# Tuning a nanobody against universal stress protein UspA

The target is universal stress protein UspA from a Clostridiales bacterium. Its binding site combines a strand, a neighbouring helical surface and nearby loops, with both hydrophobic and charged side chains.

Target sequence: MGKSHNVLICVTRQRSCERLIRVGYERSKLSGGKPYVIHVAPIGENFLGNPKEGEALDYLFDISKQVGAEMTVLRSDEVVEVLSSFSEKHGIGIMVLGEPPKSQHKSNIIERLKRKLKDVEFIVVPA

The binder is a nanobody (VHH), which starts as: QVQLVESGGGLVQAGDSLRLSCAASGRTSSVLTMAWFRQAPGKEREFVAAITWVTSRTYYADSVRGRFTISKDNAKNTVNLRMNSLKSEDTAIYYCAAMEPITTTGFTEREEYAYWGQGTQVTVSS

Predicted complex (target, then binder):
């Protein structure tokens, strides 16, 4: 079939969700693809960095629905595998991510994703 | 890594009520959605009800809406299914299932569930 124009918006913190979702939604309008919102919470960490996890998930659901994005939330320490598998399952052609915090620059998650997903365009949004 | 054990099945008359329970053990902290599915003789396993663990949102198949209630007990790591106004078409093996994702669309498909119980028989006679 044709190449996918679907957009995966990878959110990590509640404070940045709206900015990332806006960027991804605008790009989905340009590409004509479907927007997806995903949050992969590390084991033992609060969803979106918010100790009130129920409120965090309700908030994420509301803003995802406003842009017509399918929302997925899960707990995993294997973020590269999860994002890669999700991207292949849903035909993701464009991935939107926030710039990692300085403490995590050595993990190089974005570079690992770029190596695994060579046909995907990456949009890294500054803090 | 997650074990699920159902209980509460049995033989009842049409119009009766039953309560099924599903006890979860193992690495349960990663489980974010639990569900009940059922399988009648000669039919495929079908979705009955689901509950999200963190937000406690509940979802029901149309055939059971208004008659069945899914609930959870965090202290006991259990999910319950209260089945009221039982009909003969509710006769099935009922399975407890669990998955890690919370999703807006994928919770009704059996393929999204990684963990399953052995099932408990519910038989409704007329």
């Amino acid at each position: 079939m044709g190449k996918s124009h679907n957009v995966l918006i990878c959110v990590t913190r509640q404070r940045s969700c709206e900015r990332l979702i806006r960027v991804g939604y605008e790009r989905s309008k340009l590409s004509g693809g479907k927007p997806y919102v995903i949050h992969v919470a590390p084991i033992g960490e609060n969803f979106l960095g918010n100790p009130k996890e129920g409120e965090a998930l309700d908030y994420l659901f509301d803003i995802s629905k406003q842009v017509g994005a399918e929302m997925t939330v899960l707990r995993s320490d294997e973020v590269v595998e999860v994002l890669s598998s999700f991207s292949e399952k849903h035909g993701i052609g464009i991935m939107v991510l926030g710039e990692p915090p300085k403490s995590q620059h050595k993990s190089n998650i974005i570079e690992r994703l770029k190596r695994k997903l060579k046909d995907v365009e990456f949009i890294v949004v500054p803090a | 890594q997650v074990q699920l054990v159902e209980s509460g099945g049995g033989l009842v008359q049409a119009g009766d009520s039953l309560r099924l329970s599903c006890a979860a053990s193992g690495r349960t902290s990663s489980v974010l959605t639990m569900a009940w599915f059922r399988q009648a003789p000669g039919k495929e396993r079908e979705f009955v009800a689901a509950i999200t663990w963190v937000t406690s949102r509940t979802y029901y198949a149309d055939s059971v809406r208004g008659r069945f209630t899914i609930s959870k007990d965090n202290a006991k790591n259990t999910v319950n299914l209260r089945m009221n106004s039982l009909k003969s078409e509710d006769t099935a093996i009922y399975y407890c299932a669990a998955m890690e994702p919370i999703t807006t669309t994928g919770f009704t498909e059996r393929e999204e569930y990684a963990y399953w119980g052995q099932g408990t028989q519910v038989t409704v006679s007329s």

Every structure and binding effect described here is computed, not measured. Numbering runs sequentially along each chain, without an antibody scheme. Each trial is made on the best design so far, called the parent, and compared with it.

## 1. L32V

L32V in the binder is expected to lower affinity sharply. In CDR1, L32 rests against target F47 and L74. The variant cannot be placed reliably on the target, so it is only an inference that valine is too short for this hydrophobic patch. L32 stays.

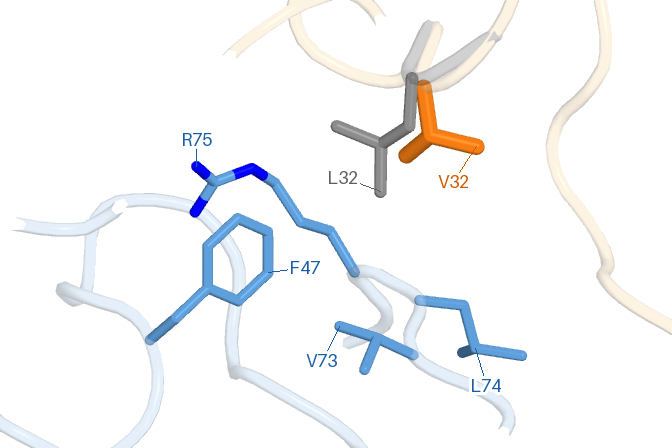
L32V, overlaid on the parent's pose near target F47, V73, L74 and R75, with the old side chain gray, the new one orange and target residues blue. Dashes in these pictures mark polar contacts in a single prediction; the text follows the consensus of the predictions, so the two can differ.

## 2. M99Q/T108R

The binder is changed by M99Q/T108R, and what follows is a predicted enhancement of binding. Neither CDR3 position holds a consistent target contact before or after. Binder V54 gains contact with target F47, but the direct contacts do not explain the benefit, and neither replacement can be credited alone. Both carry forward.

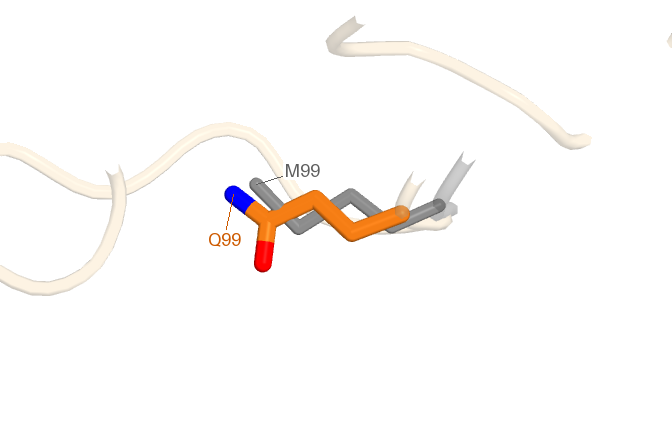
M99Q, with no target residue near enough to draw.

## 3. P101V

All told, the P101V variant is predicted to bind more strongly. Proline and valine at this CDR3 position both merely graze target T72, V73 and L74, so the contacts offer no explanation. Valine favors an extended backbone, which may suit a segment running beside the target's strand. This variant becomes the parent.

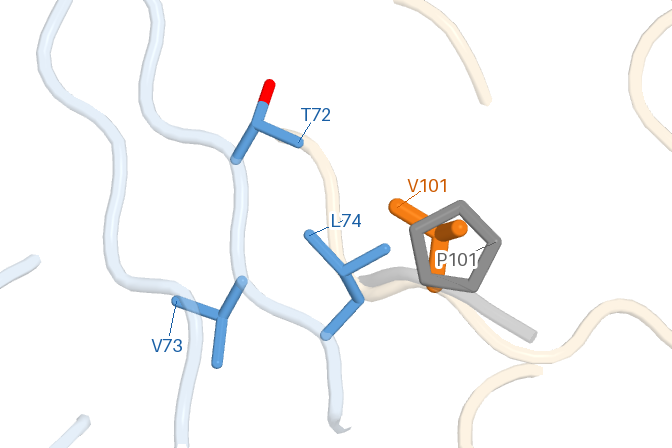
P101V beside target T72, V73 and L74.

## 4. E100Y/T104F

E100Y/T104F is expected to reduce affinity greatly. Binder position 100 stays at the fringe of target V73 and L74. Binder T104 touches target F61 and M71, and hydrogen-bonds to the M71 backbone through both its backbone and its hydroxyl.

Phenylalanine reaches further, to target S64, K65, A69 and E70, but those bonds disappear, as do bonds from binder T103 and T105. Broader contact probably cannot make up for them, although E100Y may contribute. The parent stands.

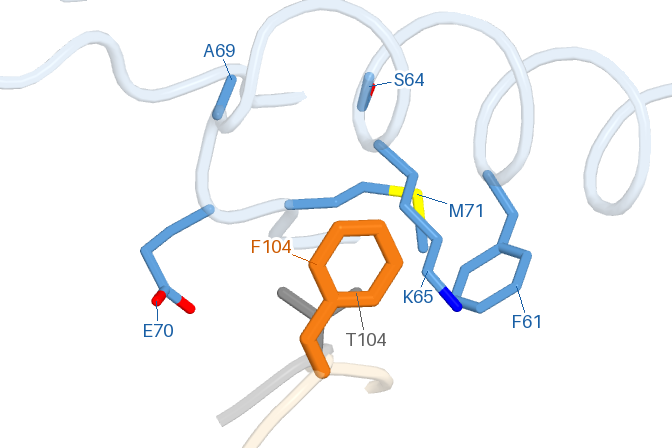
T104F among target F61, S64, K65, A69, E70 and M71.

## 5. W53V

The binder receives W53V, with essentially no net effect on modelled binding. Neither side chain at this CDR2 position engages the target consistently, which may explain the tolerance, even though binder T103 loses its hydrogen bond to the target M71 backbone. The parent keeps W53.

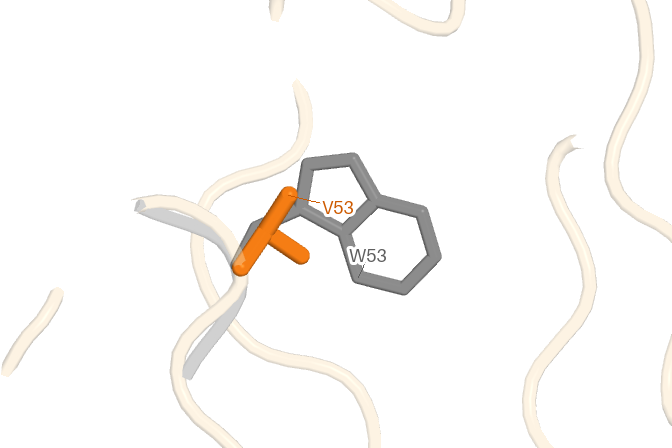
W53V, with no target residue within drawing range.

## 6. L32F/T103S

The L32F/T103S variant is predicted to bind much more weakly. Binder F32 keeps contact with target F47 and adds R75. In CDR3, serine gives up the threonine's hydrogen bonds to target E70 and the M71 backbone. This trial cannot separate the added bulk from the lost bonds, and neither replacement is kept.

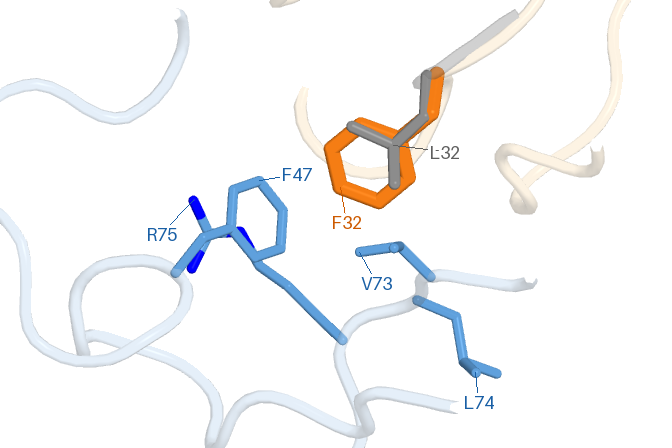
L32F near target F47, V73, L74 and R75.

## 7. T55K

T55K in the binder is expected to raise affinity. In CDR2, threonine lies against target L57 and D58, whereas lysine lies along G54 and D58 and forms a salt bridge with D58. A long, positive side chain plausibly suits this acidic helix.

Elsewhere, binder V101 meets target L74, binder I102 meets target L57, and binder T103 hydrogen-bonds to target T72. Some contacts are lost, including a salt bridge from binder R57 to target D62. K55 joins the parent.

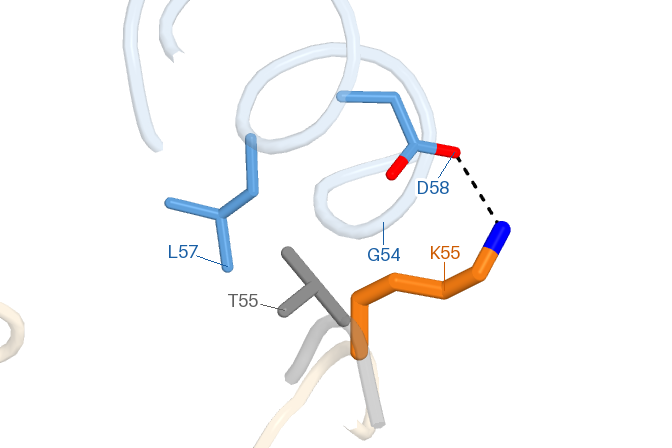
T55K beside target G54, L57 and D58.

## 8. L32F

The binder is changed by L32F alone, and the predicted result is severe impairment. Both side chains touch target F47, but binder V54 loses target E53 and binder T105 loses target Y36. The ring may nudge the binder out of its fit, and could be enough to account for trial 6. L32 remains.

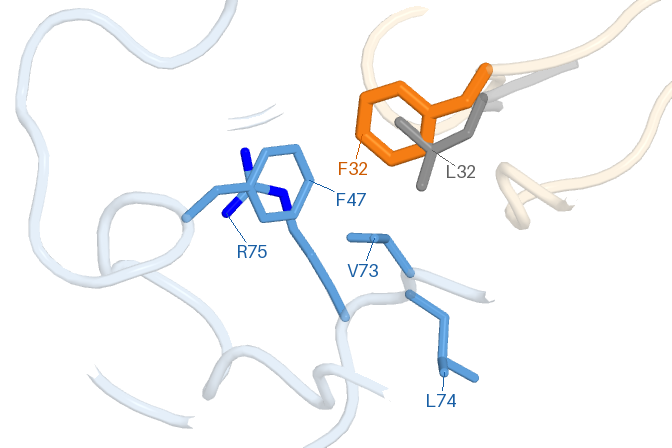
L32F as a single replacement, with target F47, V73, L74 and R75.

## 9. L32A/V54E

Overall, the L32A/V54E variant is computed to bind far more weakly. In the parent, L32 contacts target F47, and V54 in CDR2 contacts target E53 and L57. The variant has no dependable binding geometry. Alanine may leave a gap and glutamate may repel target E53, but both ideas are conjecture. The pair is discarded.

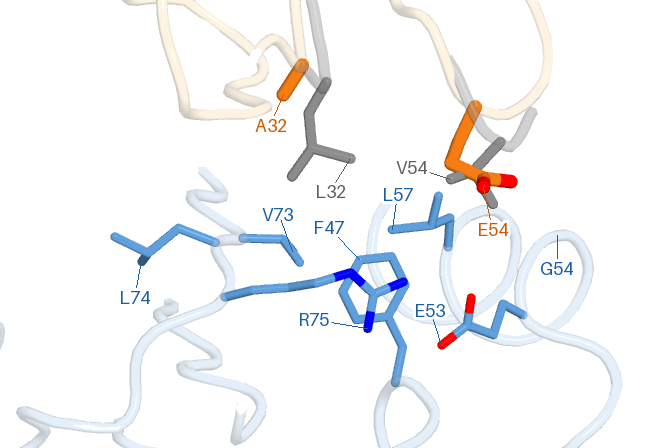
V54E and L32A with target F47, E53, L57, L74 and their neighbours.

## 10. W53R/I102F

W53R/I102F is expected to lower affinity. Binder W53 only skims target L57, while arginine settles against it and forms a salt bridge with target E53, but also nears the positive target R75. Binder F102 keeps the backbone bond to target V73 and trades L57 for F61 and M71.

The binder shifts, and its K55 and R57 both lose their salt bridges to target D58. These losses may outweigh the new bridge. The parent is unchanged.

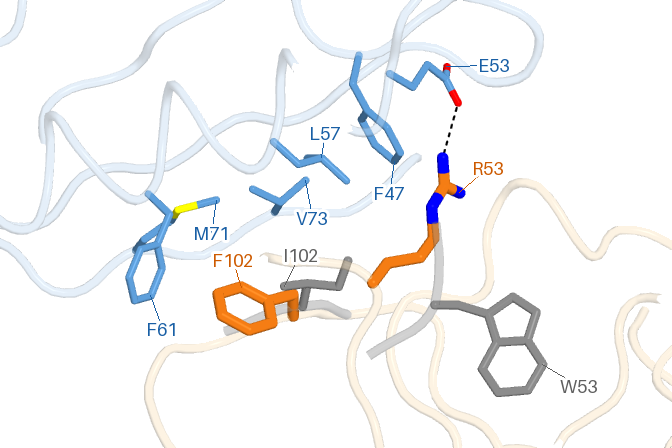
I102F and W53R among target F47, E53, L57, F61, M71 and V73.

## 11. I102L

The binder takes I102L, and a large impairment of predicted binding follows. The backbone bond to target V73 survives, but the contact with target L57 goes, and binder T105 loses target Y36. Leucine and isoleucine are the same size, so shape seems to matter: isoleucine branches next to the backbone, which favors strand geometry. I102 stays.

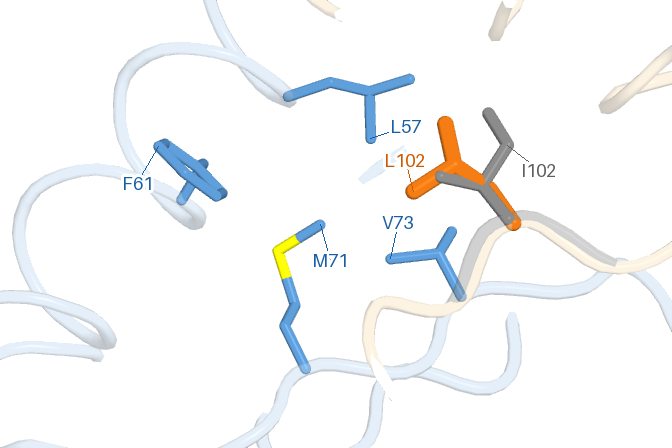
I102L near target L57, F61, M71 and V73.

## 12. V54A/K55R

The V54A/K55R variant is modelled as binding much more weakly. Arginine reproduces the lysine's contacts with target G54 and D58, salt bridge included. Alanine loses the valine's close fit against target E53 and L57, and binder I102 also parts from L57. This casts suspicion on V54A without isolating it. Neither replacement carries forward.

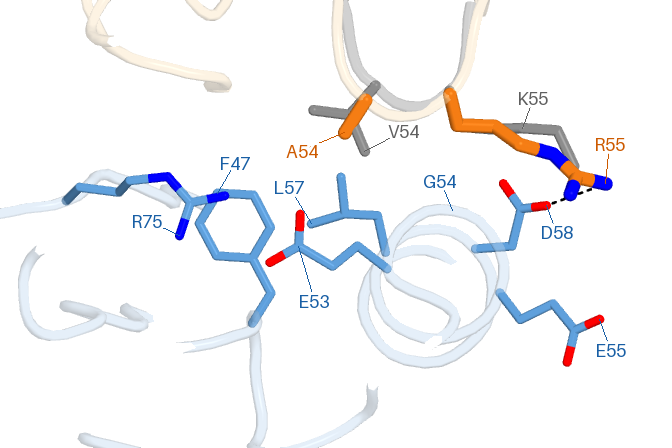
K55R and V54A with target E53, G54, L57, D58 and surrounding residues.

## 13. I102M/T104S

I102M/T104S is expected to lower affinity steeply. Methionine preserves the contact with target L57 and the backbone bond to V73. Serine retains target F61 and the bonds to M71, but loses a hydrogen bond to E70, which binder T105 now makes. Binder T103 loses its bonds to target M71 and T72.

Both replacements remove branching next to the backbone, which might loosen this stretch of CDR3, though their separate effects are unknown. The parent stands.

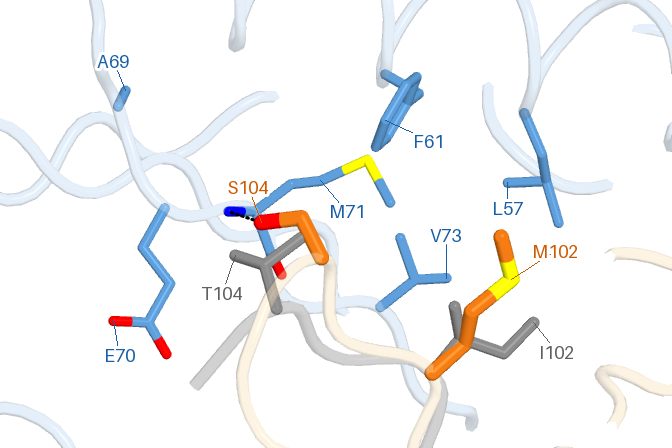
T104S and I102M beside target L57, F61, A69, E70, M71 and V73.

## 14. T103S/T105A

The binder is changed by T103S/T105A, and predicted binding is enhanced. Serine gives up hydrogen bonds to target M71 and T72 and only brushes them. Alanine keeps target E70 but loses Y36 and H90. Meanwhile, binder T104 regains close contact with target M71 and loses its bond to E70.

The lost contacts do not explain a gain, but smaller neighbours may let T104 seat better. Both replacements enter the parent.

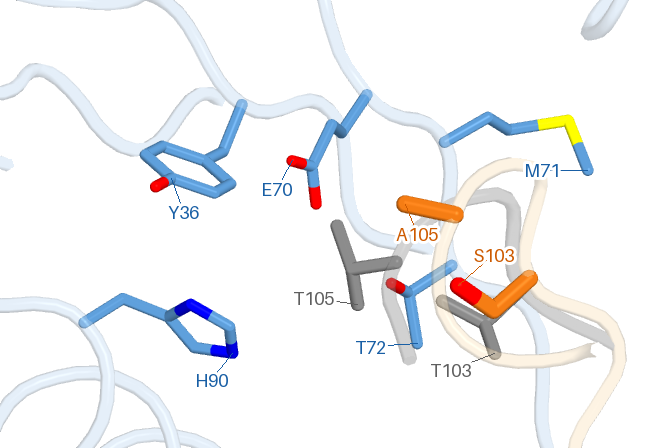
T105A and T103S near target Y36, E70, M71, T72 and H90.

## 15. I102Y

All told, the I102Y variant is predicted to bind far more weakly. Tyrosine keeps target L57 and the backbone bond to V73, and adds contact with M71 and V73. The contacts alone do not explain the decline, though the ring may be too bulky or its hydroxyl poorly accommodated. I102 is retained.

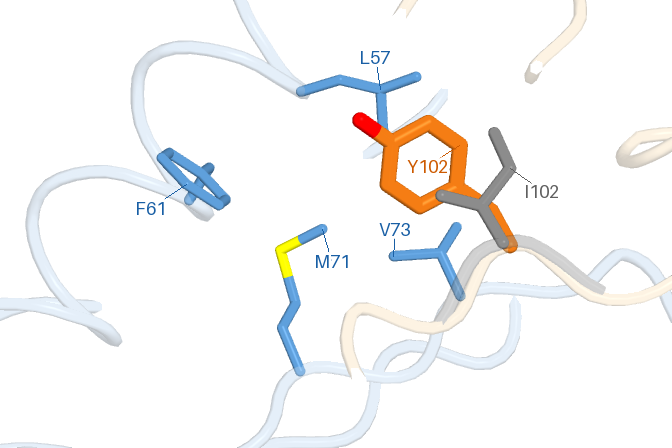
I102Y among target L57, F61, M71 and V73.

## 16. Y59R

Y59R in the binder is expected to reduce affinity. This CDR2 tyrosine has only glancing contact with target F61, and arginine finds no lasting partner. Binder K55 also loses contact with target L57, so Y59 may help indirectly by supporting the loop. The parent keeps it.

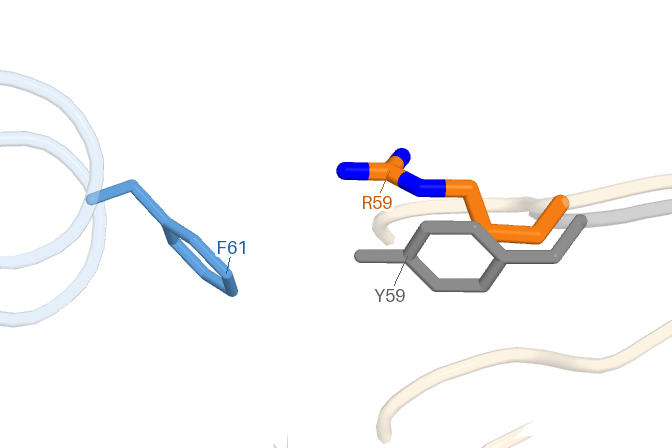
Y59R near target F61.

## 17. K55I/A105D

The binder receives K55I/A105D, and the computed result is impaired binding. Isoleucine still touches target G54, L57 and D58 but cannot form the salt bridge. Aspartate, like alanine, lies against target E70, now bringing two negative charges together. Either electrostatic change could be responsible, and neither replacement is adopted.

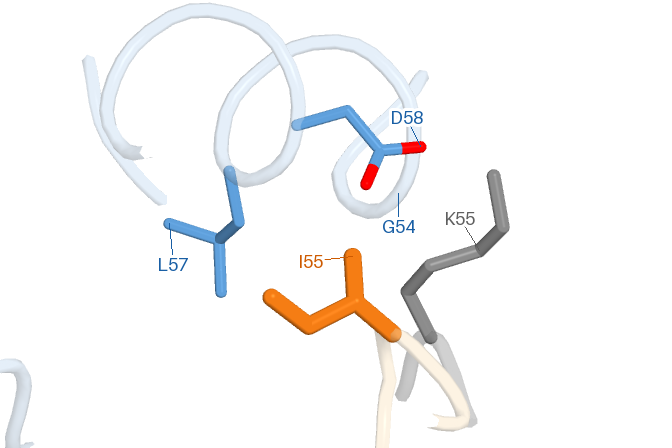
K55I beside target G54, L57 and D58.

## The resulting design

The best design comes from trial 14 and carries T55K/M99Q/P101V/T103S/T105A/T108R. It is predicted to bind far better than the starting nanobody, with a confidently modelled interface.

Final sequence: QVQLVESGGGLVQAGDSLRLSCAASGRTSSVLTMAWFRQAPGKEREFVAAITWVKSRTYYADSVRGRFTISKDNAKNTVNLRMNSLKSEDTAIYYCAAQEVISTAGFREREEYAYWGQGTQVTVSS

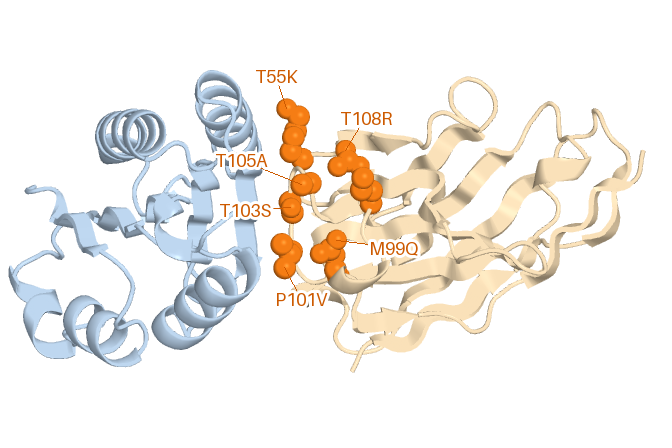
The final complex, with the target pale blue, the binder pale orange and side chains that differ from the start as orange spheres.

## What UspA wants from a binder

The predictions favor a CDR3 that pairs with the target's strand, through backbone bonds from binder I102 to target V73 and from binder T104 to target M71. Side chains branched next to the backbone do best here: valine at 101, isoleucine at 102 and threonine at 104. Small residues at 103 and 105 are favored as a pair.

The target's hydrophobic surface suits aliphatic side chains of matching size, with binder L32 on target F47 and binder V54 on target F47 and L57. Complementary charges complete the interface: binder K55 and R57 pair with target D58, and binder E112 with target K89.

The predictions disfavor shrinking or enlarging binder L32, replacing I102 even with leucine, and putting arginine at 59. Paired replacements also suggest, less firmly, avoiding alanine or glutamate at 54, phenylalanine or serine at 104, and an acid next to target E70. Extra contacts alone are a poor guide to predicted affinity at this site.